Substitutions in a nanobody designed against a nucleoside diphosphate kinase regulator

Our target was the nucleoside diphosphate kinase regulator from Burkholderiales.

Target sequence: MNHITNSFRVLNELDHVRIDRLLSRKGQAGDTLNELLDDADIVPPRQVPGDVVTMYTRVIVLDLADGAQRTLTLCYPEDADASAGFVSVLSPIGTALLGRRAGEETQWTTPTGAVQRLRIVELLFQPEASGDYTR

Starting nanobody, numbered sequentially along the chain: QVQLQESGGGLVQAGGSLRLSCKASGITFSNAVTTWYRQAPGKERELVALIERNGNTYTVDSVKGRFTISRDNVQNTVYLEMNNLKPEDTAVYYCNAIAAASGNSYWGQGTQVTVSS

Structure prediction before any mutation:
């Protein structure tokens, strides 16, 4: 079992620009997210693979510690709503999901030092695959 | 109106085999992520295996190589083939489905598997 992914993150150009602007306004929020933006493969929205978690993708995730499955939507902070499953890209789980593909595992470290692991099971909705390149 | 019904449980000697079935009405397994969970007395429910809409599967390490999840789209049925059963596999096994369109989760009533030495 391998917890570490070797795949590069994939971002569409619009998401990259919007997240970069968001991080600039917030100062240095999310050092991990800044590194992600620097290292990601940036592609035009029409060229994003259909299995990539983009902004406003709805996805089933599996918590590898307890086996629980959740349906989440990756979003910008103003739309975050934990009760509806909308998770901010600035949150640890949102940063862990952005640009990953279905079938991959990802992880992050909580503030207390615990490592959380999840598997991206399936994408239920991806804006780009539905023809929405402007979300 | 969604119903999941498990069957195929029972008493089996260690080393034996069983095949569990989960049959659905009101939902189509080809449009869902389907998962087998199990719960032993006094323990928390734990994931055993899942099958994705595209047919890809995930199986936990403790049963990998012994249990296989599969799906028959014509019969609208998901199976768990359990081989080389051990007493620690004794549990109630539950079928769960997450509908792709809604994200809603549905559960069956469970089927008891008891593995004797």
């Amino acid at each position: 079992m391998n917890h570490i992914t070797n795949s590069f993150r994939v971002l569409n150009e619009l998401d990259h620009v919007r997240i970069d602007r968001l991080l600039s306004r917030k100062g240095q929020a999310g050092d991990t997210l800044n590194e992600l933006l620097d290292d990601a493969d940036i592609v035009p929205p029409r060229q994003v693979p259909g299995d990539v978690v983009t902004m406003y993708t709805r996805v089933i995730v599996l918590d590898l510690a307890d086996g629980a499955q959740r349906t989440l939507t990756l979003c910008y902070p103003e739309d975050a709503d934990a009760s509806a499953g909308f998770v901010s890209v600035l949150s640890p789980i949102g940063t862990a999901l952005l640009g990953r593909r279905a079938g991959e595992e990802t992880q992050w470290t909580t503030p207390t030092g615990a490592v959380q692991r999840l598997r991206i099971v399936e994408l239920l909705f991806q804006p780009e695959a539905s023809g929405d390149y402007t979300r | 109106q969604v119903q999941l019904q498990e069957s195929g449980g029972g008493l089996v000697q260690a080393g034996g085999s069983l095949r569990l079935s989960c049959k659905a009405s009101g939902i189509t397994f080809s449009n869902a992520v389907t998962t087998w969970y199990r719960q032993a007395p006094g323990k928390e429910r734990e994931l055993v295996a899942l099958i994705e809409r595209n047919g890809n599967t995930y199986t936990v390490d403790s049963v990998k190589g012994r249990f296989t999840i599969s799906r028959d789209n014509v019969q609208n049925t998901v199976y768990l083939e359990m081989n080389n059963l051990k007493p620690e596999d004794t549990a109630v096994y539950y079928c769960n489905a997450i509908a792709a369109a809604s994200g809603n989760s549905y559960w069956g009533q469970g089927t008891q598997v008891t593995v004797s030495s």

All the structures and binding changes here were computed predictions, and none was measured in the lab.

The first mutant was Y58R+A101Q, with substitutions in CDR2 and CDR3. Basically, the pair pushed predicted binding sharply downward from our baseline, the starting design. The binder's Tyr58 had rested against target Leu62 and Arg119, while its Ala101 had grazed target Arg58. The mutant could not be placed reliably on the target. A new positive charge near Arg119 may have been unwelcome, but the glutamine could also have contributed.

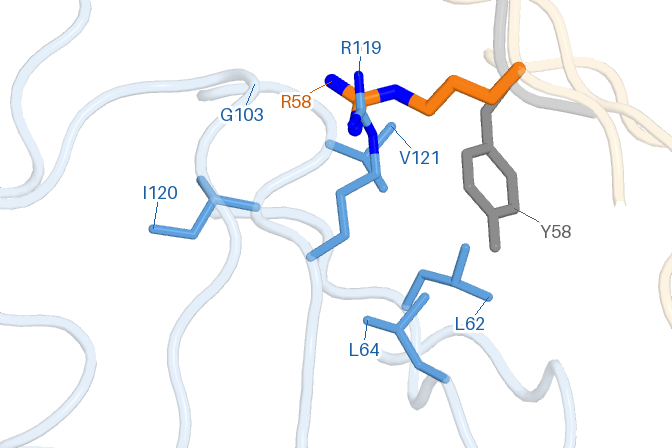
Binder Y58R is shown with the old side chain in gray, the new one in orange, and target residues including Leu62 and Arg119 in blue. Throughout, dashed lines are the polar contacts of just the one model drawn; the description keeps to bonds found in a majority of the models.

Next came N54L+G103T, again in CDR2 and CDR3. With these in place, predicted binding was much weaker than for the baseline. Both original residues had made only glancing contact, Asn54 with target Glu122 and Gly103 with target Thr71 and Leu124. No dependable complex emerged, and such light contacts did not explain why. Perhaps CDR3 needed the flexibility or small size of glycine.

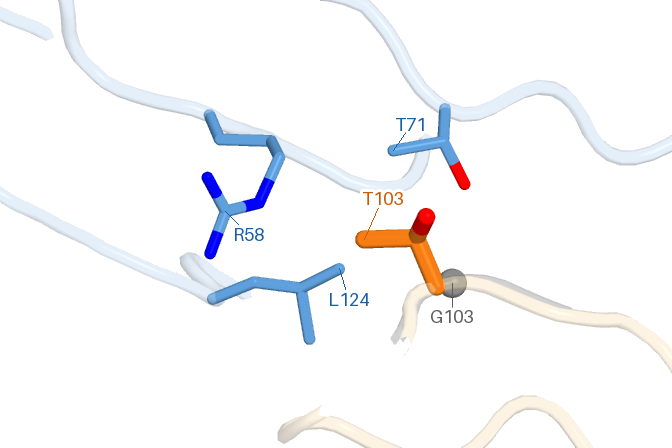
Binder G103T is shown with target Arg58, Thr71 and Leu124.

Introducing T35H+L50I was predicted to lower binding greatly. Thr35 in CDR1 had formed a hydrogen bond to target Gln69, and Leu50 in CDR2 had lain against target Val121. The mutant's position was uncertain. Histidine is bulkier than threonine, and isoleucine branches closer to the backbone than leucine, so either could have spoiled a close fit.

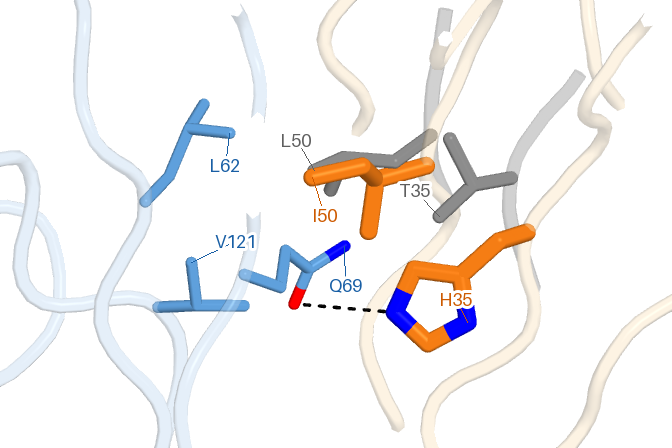
Binder T35H+L50I is shown with target Leu62, Gln69 and Val121.

Then came T35K+Y58F, which basically pushed modelled binding far downward. The threonine that bonded to target Gln69 became a long, charged lysine, and the ring beside target Leu62 and Arg119 lost its hydroxyl. There was no trustworthy arrangement to inspect. Lysine was the more drastic change chemically, although the pair could not establish it as the cause.

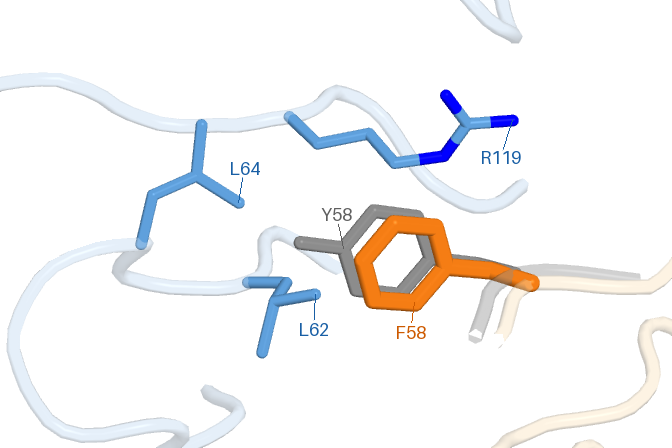
Binder Y58F is shown with target Leu62, Leu64 and Arg119.

With L50F+Y58F in place, both in CDR2, expected binding was far weaker than for the baseline. The original side chains had covered target Val121, Leu62 and Arg119, whereas the mutant found no convincing fit. Both replacements were hydrophobic, which suggested that this largely greasy patch also demanded a particular shape, or that the tyrosine hydroxyl mattered in this setting.

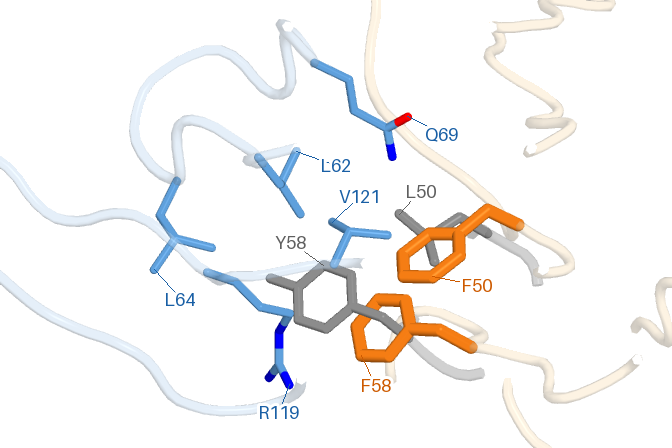
Binder L50F+Y58F is shown with target Leu62, Leu64, Gln69, Arg119 and Val121.

Introducing E52R+I98V left predicted binding about the same, and the baseline was kept. In CDR2, Glu52 had made a salt bridge with target Arg119 and touched Val121. Arg52 paired with target Glu122 instead, still touching Val121 and now hydrogen bonding to its backbone. In CDR3, Ile98 had contacted target Ile60 and Gln69, but the shorter valine reached only Ile60. So either charge at binder position 52 could find a partner, although a gain from one substitution might have hidden a loss from the other.

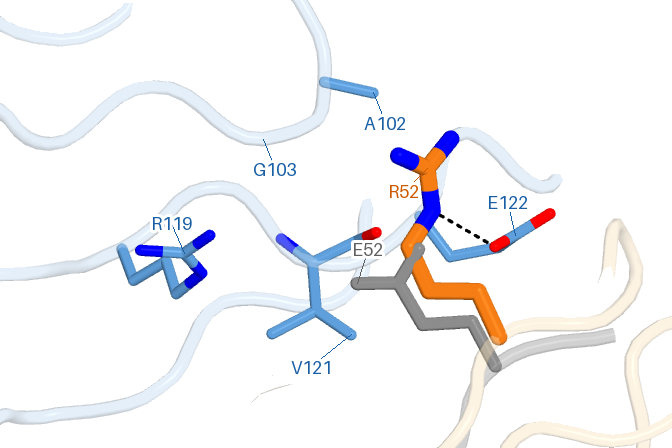
Binder E52R is shown with target residues including Arg119, Val121 and Glu122.

The next mutant was E52T+Y58M. Basically, this pair pushed predicted binding upward, and it became the baseline. Thr52 gave up the salt bridge to target Arg119 and only brushed target Val121 and Glu122. Met58 kept the tyrosine's contact with target Leu62 but lost that with Arg119. Meanwhile, Ala100 in CDR3 gained a backbone hydrogen bond to target Arg58. The local losses did not explain the improvement, but the new bond suggested that the nanobody had settled a little differently.

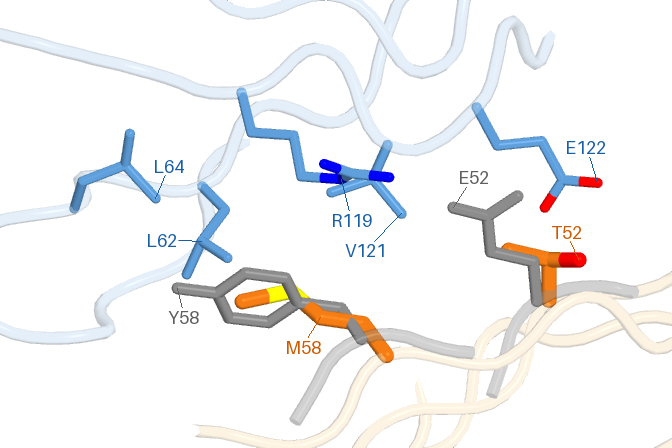
Binder E52T+Y58M is shown with target Leu62, Leu64, Arg119, Val121 and Glu122.

With R53V+A101L added, computed binding was much weaker than for this new baseline. Arg53 in CDR2 had made a salt bridge with target Glu122 and a hydrogen bond to the backbone of target Leu123. Valine lost both, retaining only the packing and the backbone hydrogen bond with Glu122. Binder residue 101 bonded through its backbone to target Arg58 as either alanine or leucine. Losing arginine's long, charged side chain was therefore the likelier cause, though it was not tested alone.

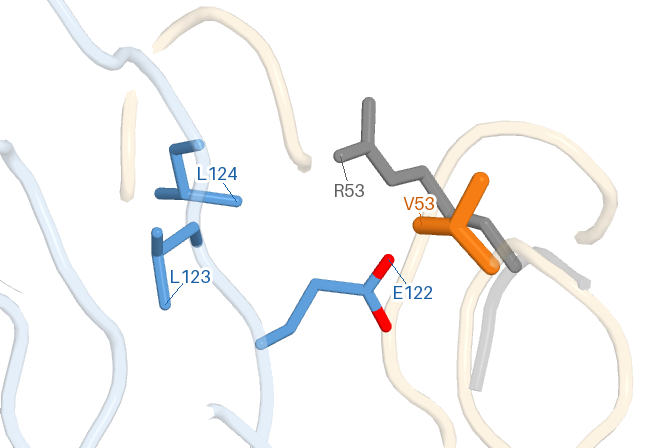
Binder R53V is shown with target Glu122, Leu123 and Leu124.

Introducing T52W+A101Y was predicted to lower binding steeply. Thr52 had sat lightly beside target Val121 and Glu122, and Ala101 had needed only its backbone to engage target Arg58. With large aromatic groups at both sites, the model could not settle on a bound arrangement. Crowding at either was a plausible reason.

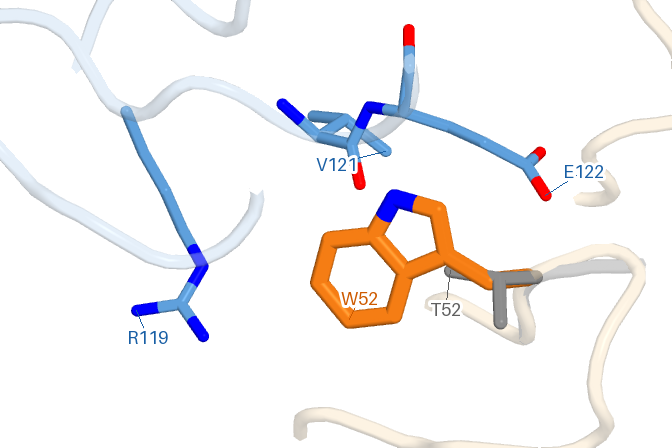
Binder T52W is shown with target Arg119, Val121 and Glu122.

After that came T35H+T52H, which basically drove expected binding far down. Histidine rings replaced the threonine bonded to target Gln69 and the one skimming target Val121 and Glu122, and no new contacts could be trusted. Histidine can form hydrogen bonds, but its reach and geometry differ from threonine's, so it may have been a poor partner for Gln69.

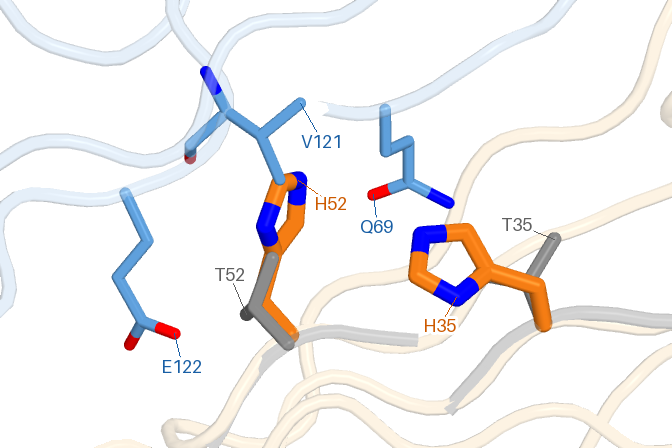
Binder T35H+T52H is shown with target Gln69, Val121 and Glu122.

With T35I+A100E in place, modelled binding was far weaker than for the baseline. Isoleucine kept threonine's branching but had no hydroxyl to offer target Gln69. Ala100 had bonded through its backbone to target Arg58, so a glutamate there might have looked attractive. Yet the mutant had no well-defined placement, and any charge attraction was apparently insufficient.

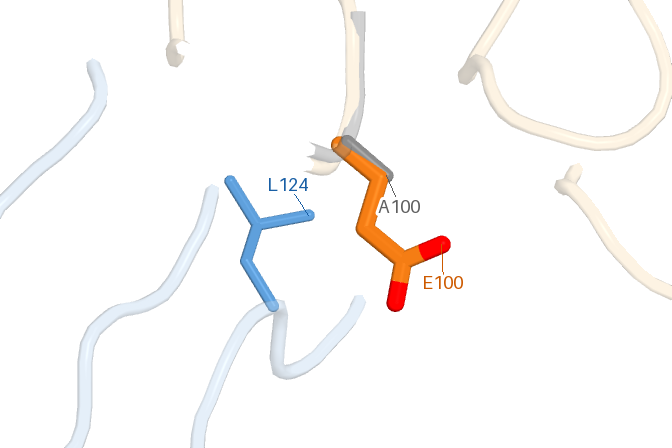
Binder A100E is shown with target Leu124.

Introducing T35Q+M58T lowered predicted binding by a wide margin and left the geometry of the complex unresolved. Glutamine kept binder position 35 polar, but may have been too long to reproduce the bond to target Gln69. At binder position 58, threonine may have been too short to reach target Leu62 as methionine had.

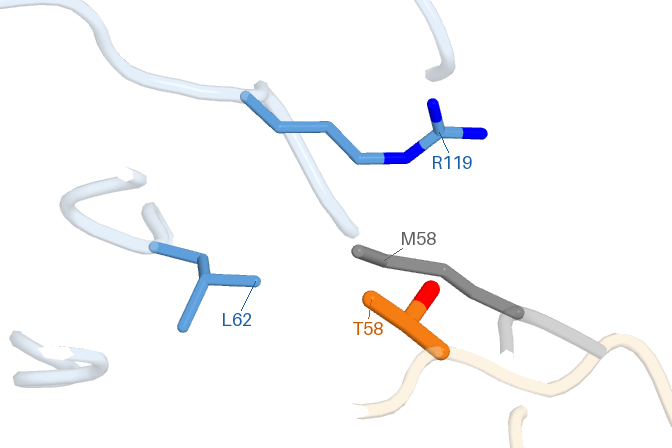
Binder M58T is shown with target Leu62 and Arg119.

Then came T35Y+G103Y. Basically, these pushed computed binding sharply downward. Large rings replaced small residues, one that had bonded to target Gln69 and one that had just reached target Thr71 and Leu124. No credible binding mode remained, possibly because one or both sites lacked room.

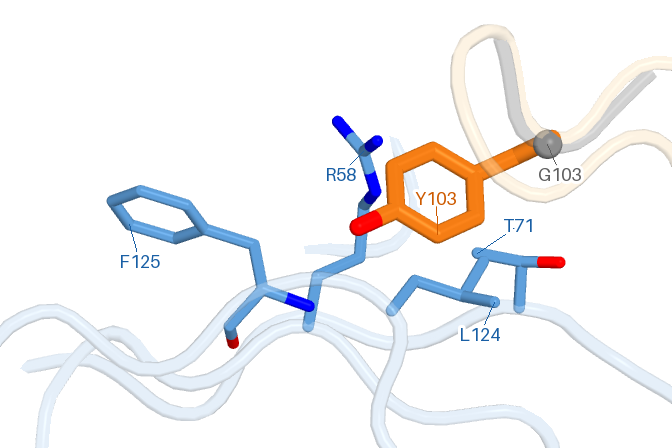
Binder G103Y is shown with target Arg58, Thr71, Leu124 and Phe125.

With L50F+G103D in place, predicted binding was much weaker than for the baseline, and the mutant could not be positioned with confidence. Phenylalanine may have been too bulky where leucine had met target Val121. Aspartate added a charge and restricted the backbone where glycine had skirted target Thr71 and Leu124. Their effects could not be separated.

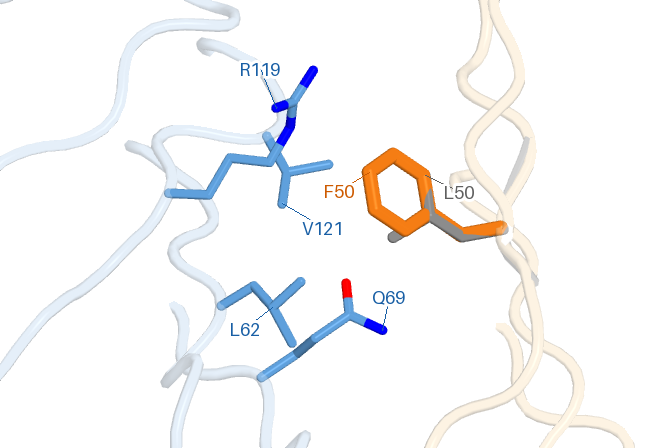
Binder L50F is shown with target Leu62, Gln69, Arg119 and Val121.

Introducing T52I+N54L was predicted to raise binding, and both substitutions joined Met58 in the baseline. Where Thr52 had made only faint contact, Ile52 lay against target Glu122. Glutamate has a nonpolar stem that a hydrophobic side chain can cover, which may explain the gain. Leu54 hardly met Glu122, just like the asparagine before it, so the contacts pointed toward isoleucine without proving its role. The tolerance of N54L here also cast more suspicion on its earlier partner, G103T, although the background had changed.

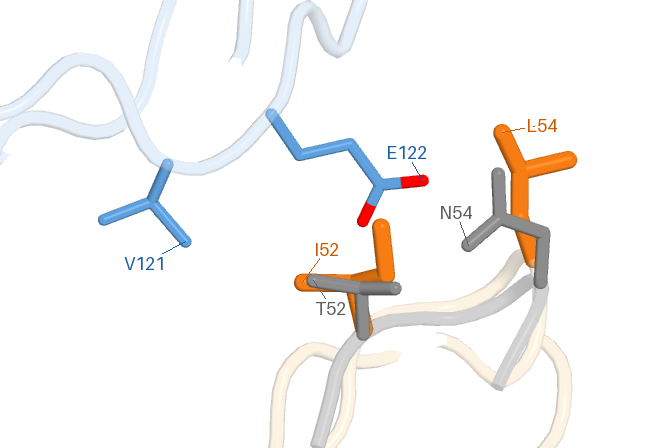
Binder T52I+N54L is shown with target Val121 and Glu122.

Next was M58Y+S105H. Basically, it pushed modelled binding upward, and both substitutions were carried forward. The binder's Met58 by now touched target Leu62 and Arg119, and the restored tyrosine did the same. In CDR3, Ser105 had lacked any consistent contact, whereas the larger His105 rested against target Gln69. That added surface was a plausible source of the gain, though tyrosine's broad ring may also have helped.

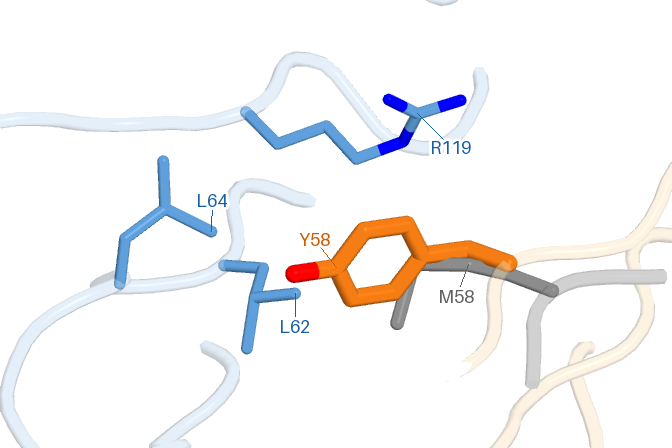
Binder M58Y is shown with target Leu62, Leu64 and Arg119.

With Y58P+S102N in place, expected binding was far weaker than for the baseline. Proline lost the tyrosine's hold on target Leu62 and Arg119. Nearby, binder Leu50 and Ile52 came away from target Val121, and Ile52 also left Glu122. In CDR3, Asn102 kept serine's backbone hydrogen bond to target Arg58, and Gly103 gained one to target Thr71. The losses thus clustered in CDR2, suggesting that proline had distorted the backbone as well as removing the aromatic ring.

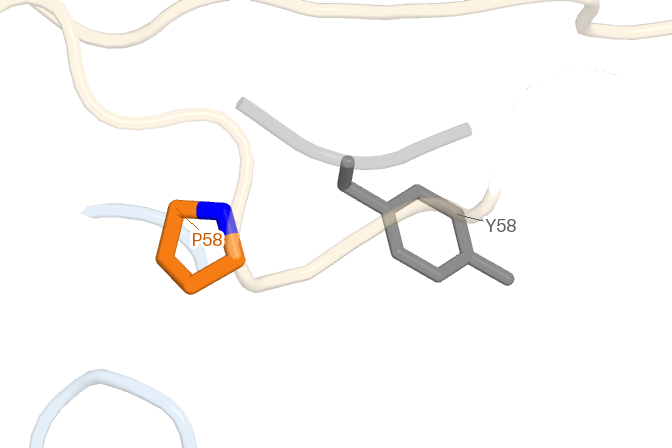
Binder Y58P is shown in close-up.

The best design overall was therefore the baseline reached with M58Y+S105H. It differed from the start by E52I+N54L+S105H and was predicted to bind far better, with a confidently modelled interface.

Final nanobody: QVQLQESGGGLVQAGGSLRLSCKASGITFSNAVTTWYRQAPGKERELVALIIRLGNTYTVDSVKGRFTISRDNVQNTVYLEMNNLKPEDTAVYYCNAIAAASGNHYWGQGTQVTVSS

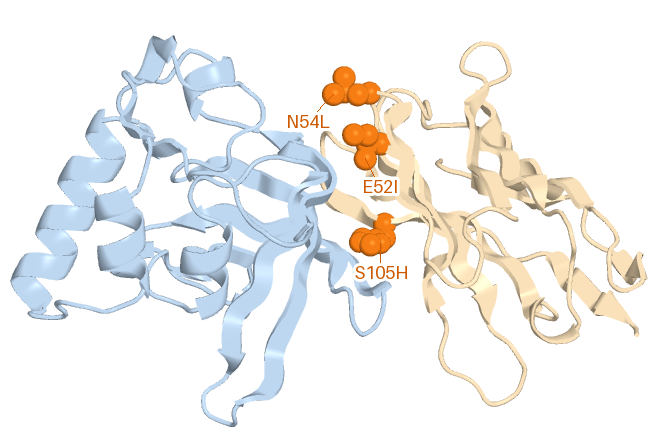
The final complex is shown with the target in pale blue, the binder in pale orange, and the side chains of E52I+N54L+S105H as orange spheres.

So what did this target want? The predictions favored hydrophobic cover for its exposed strands. Binder Val33 and Ile98 met target Ile60, binder Leu47 and Tyr58 met target Leu62, and binder Val33, Leu50 and Ile52 met target Val121. Binder position 52 did well with a medium-sized, uncharged side chain, and position 58 with tyrosine or methionine.

They also favored well-placed polar anchors. Binder Arg53 held target Glu122 and the backbone of Leu123. The binder's Thr35 and framework Tyr37 hydrogen bonded to target Gln69, with Tyr37 also reaching the backbone of target Gly67. From CDR3, His105 lay against Gln69 and the Ser102 backbone engaged target Arg58.

What to avoid was less certain, because the substitutions always came in pairs. Still, the predictions went against every mutant that replaced the binder's Thr35, Arg53, Leu50 or Gly103, enlarged Ala100 or Ala101, put an aromatic ring at position 52, or put arginine, phenylalanine, threonine or proline at position 58. They favored keeping the anchors and adding modest packing beside them.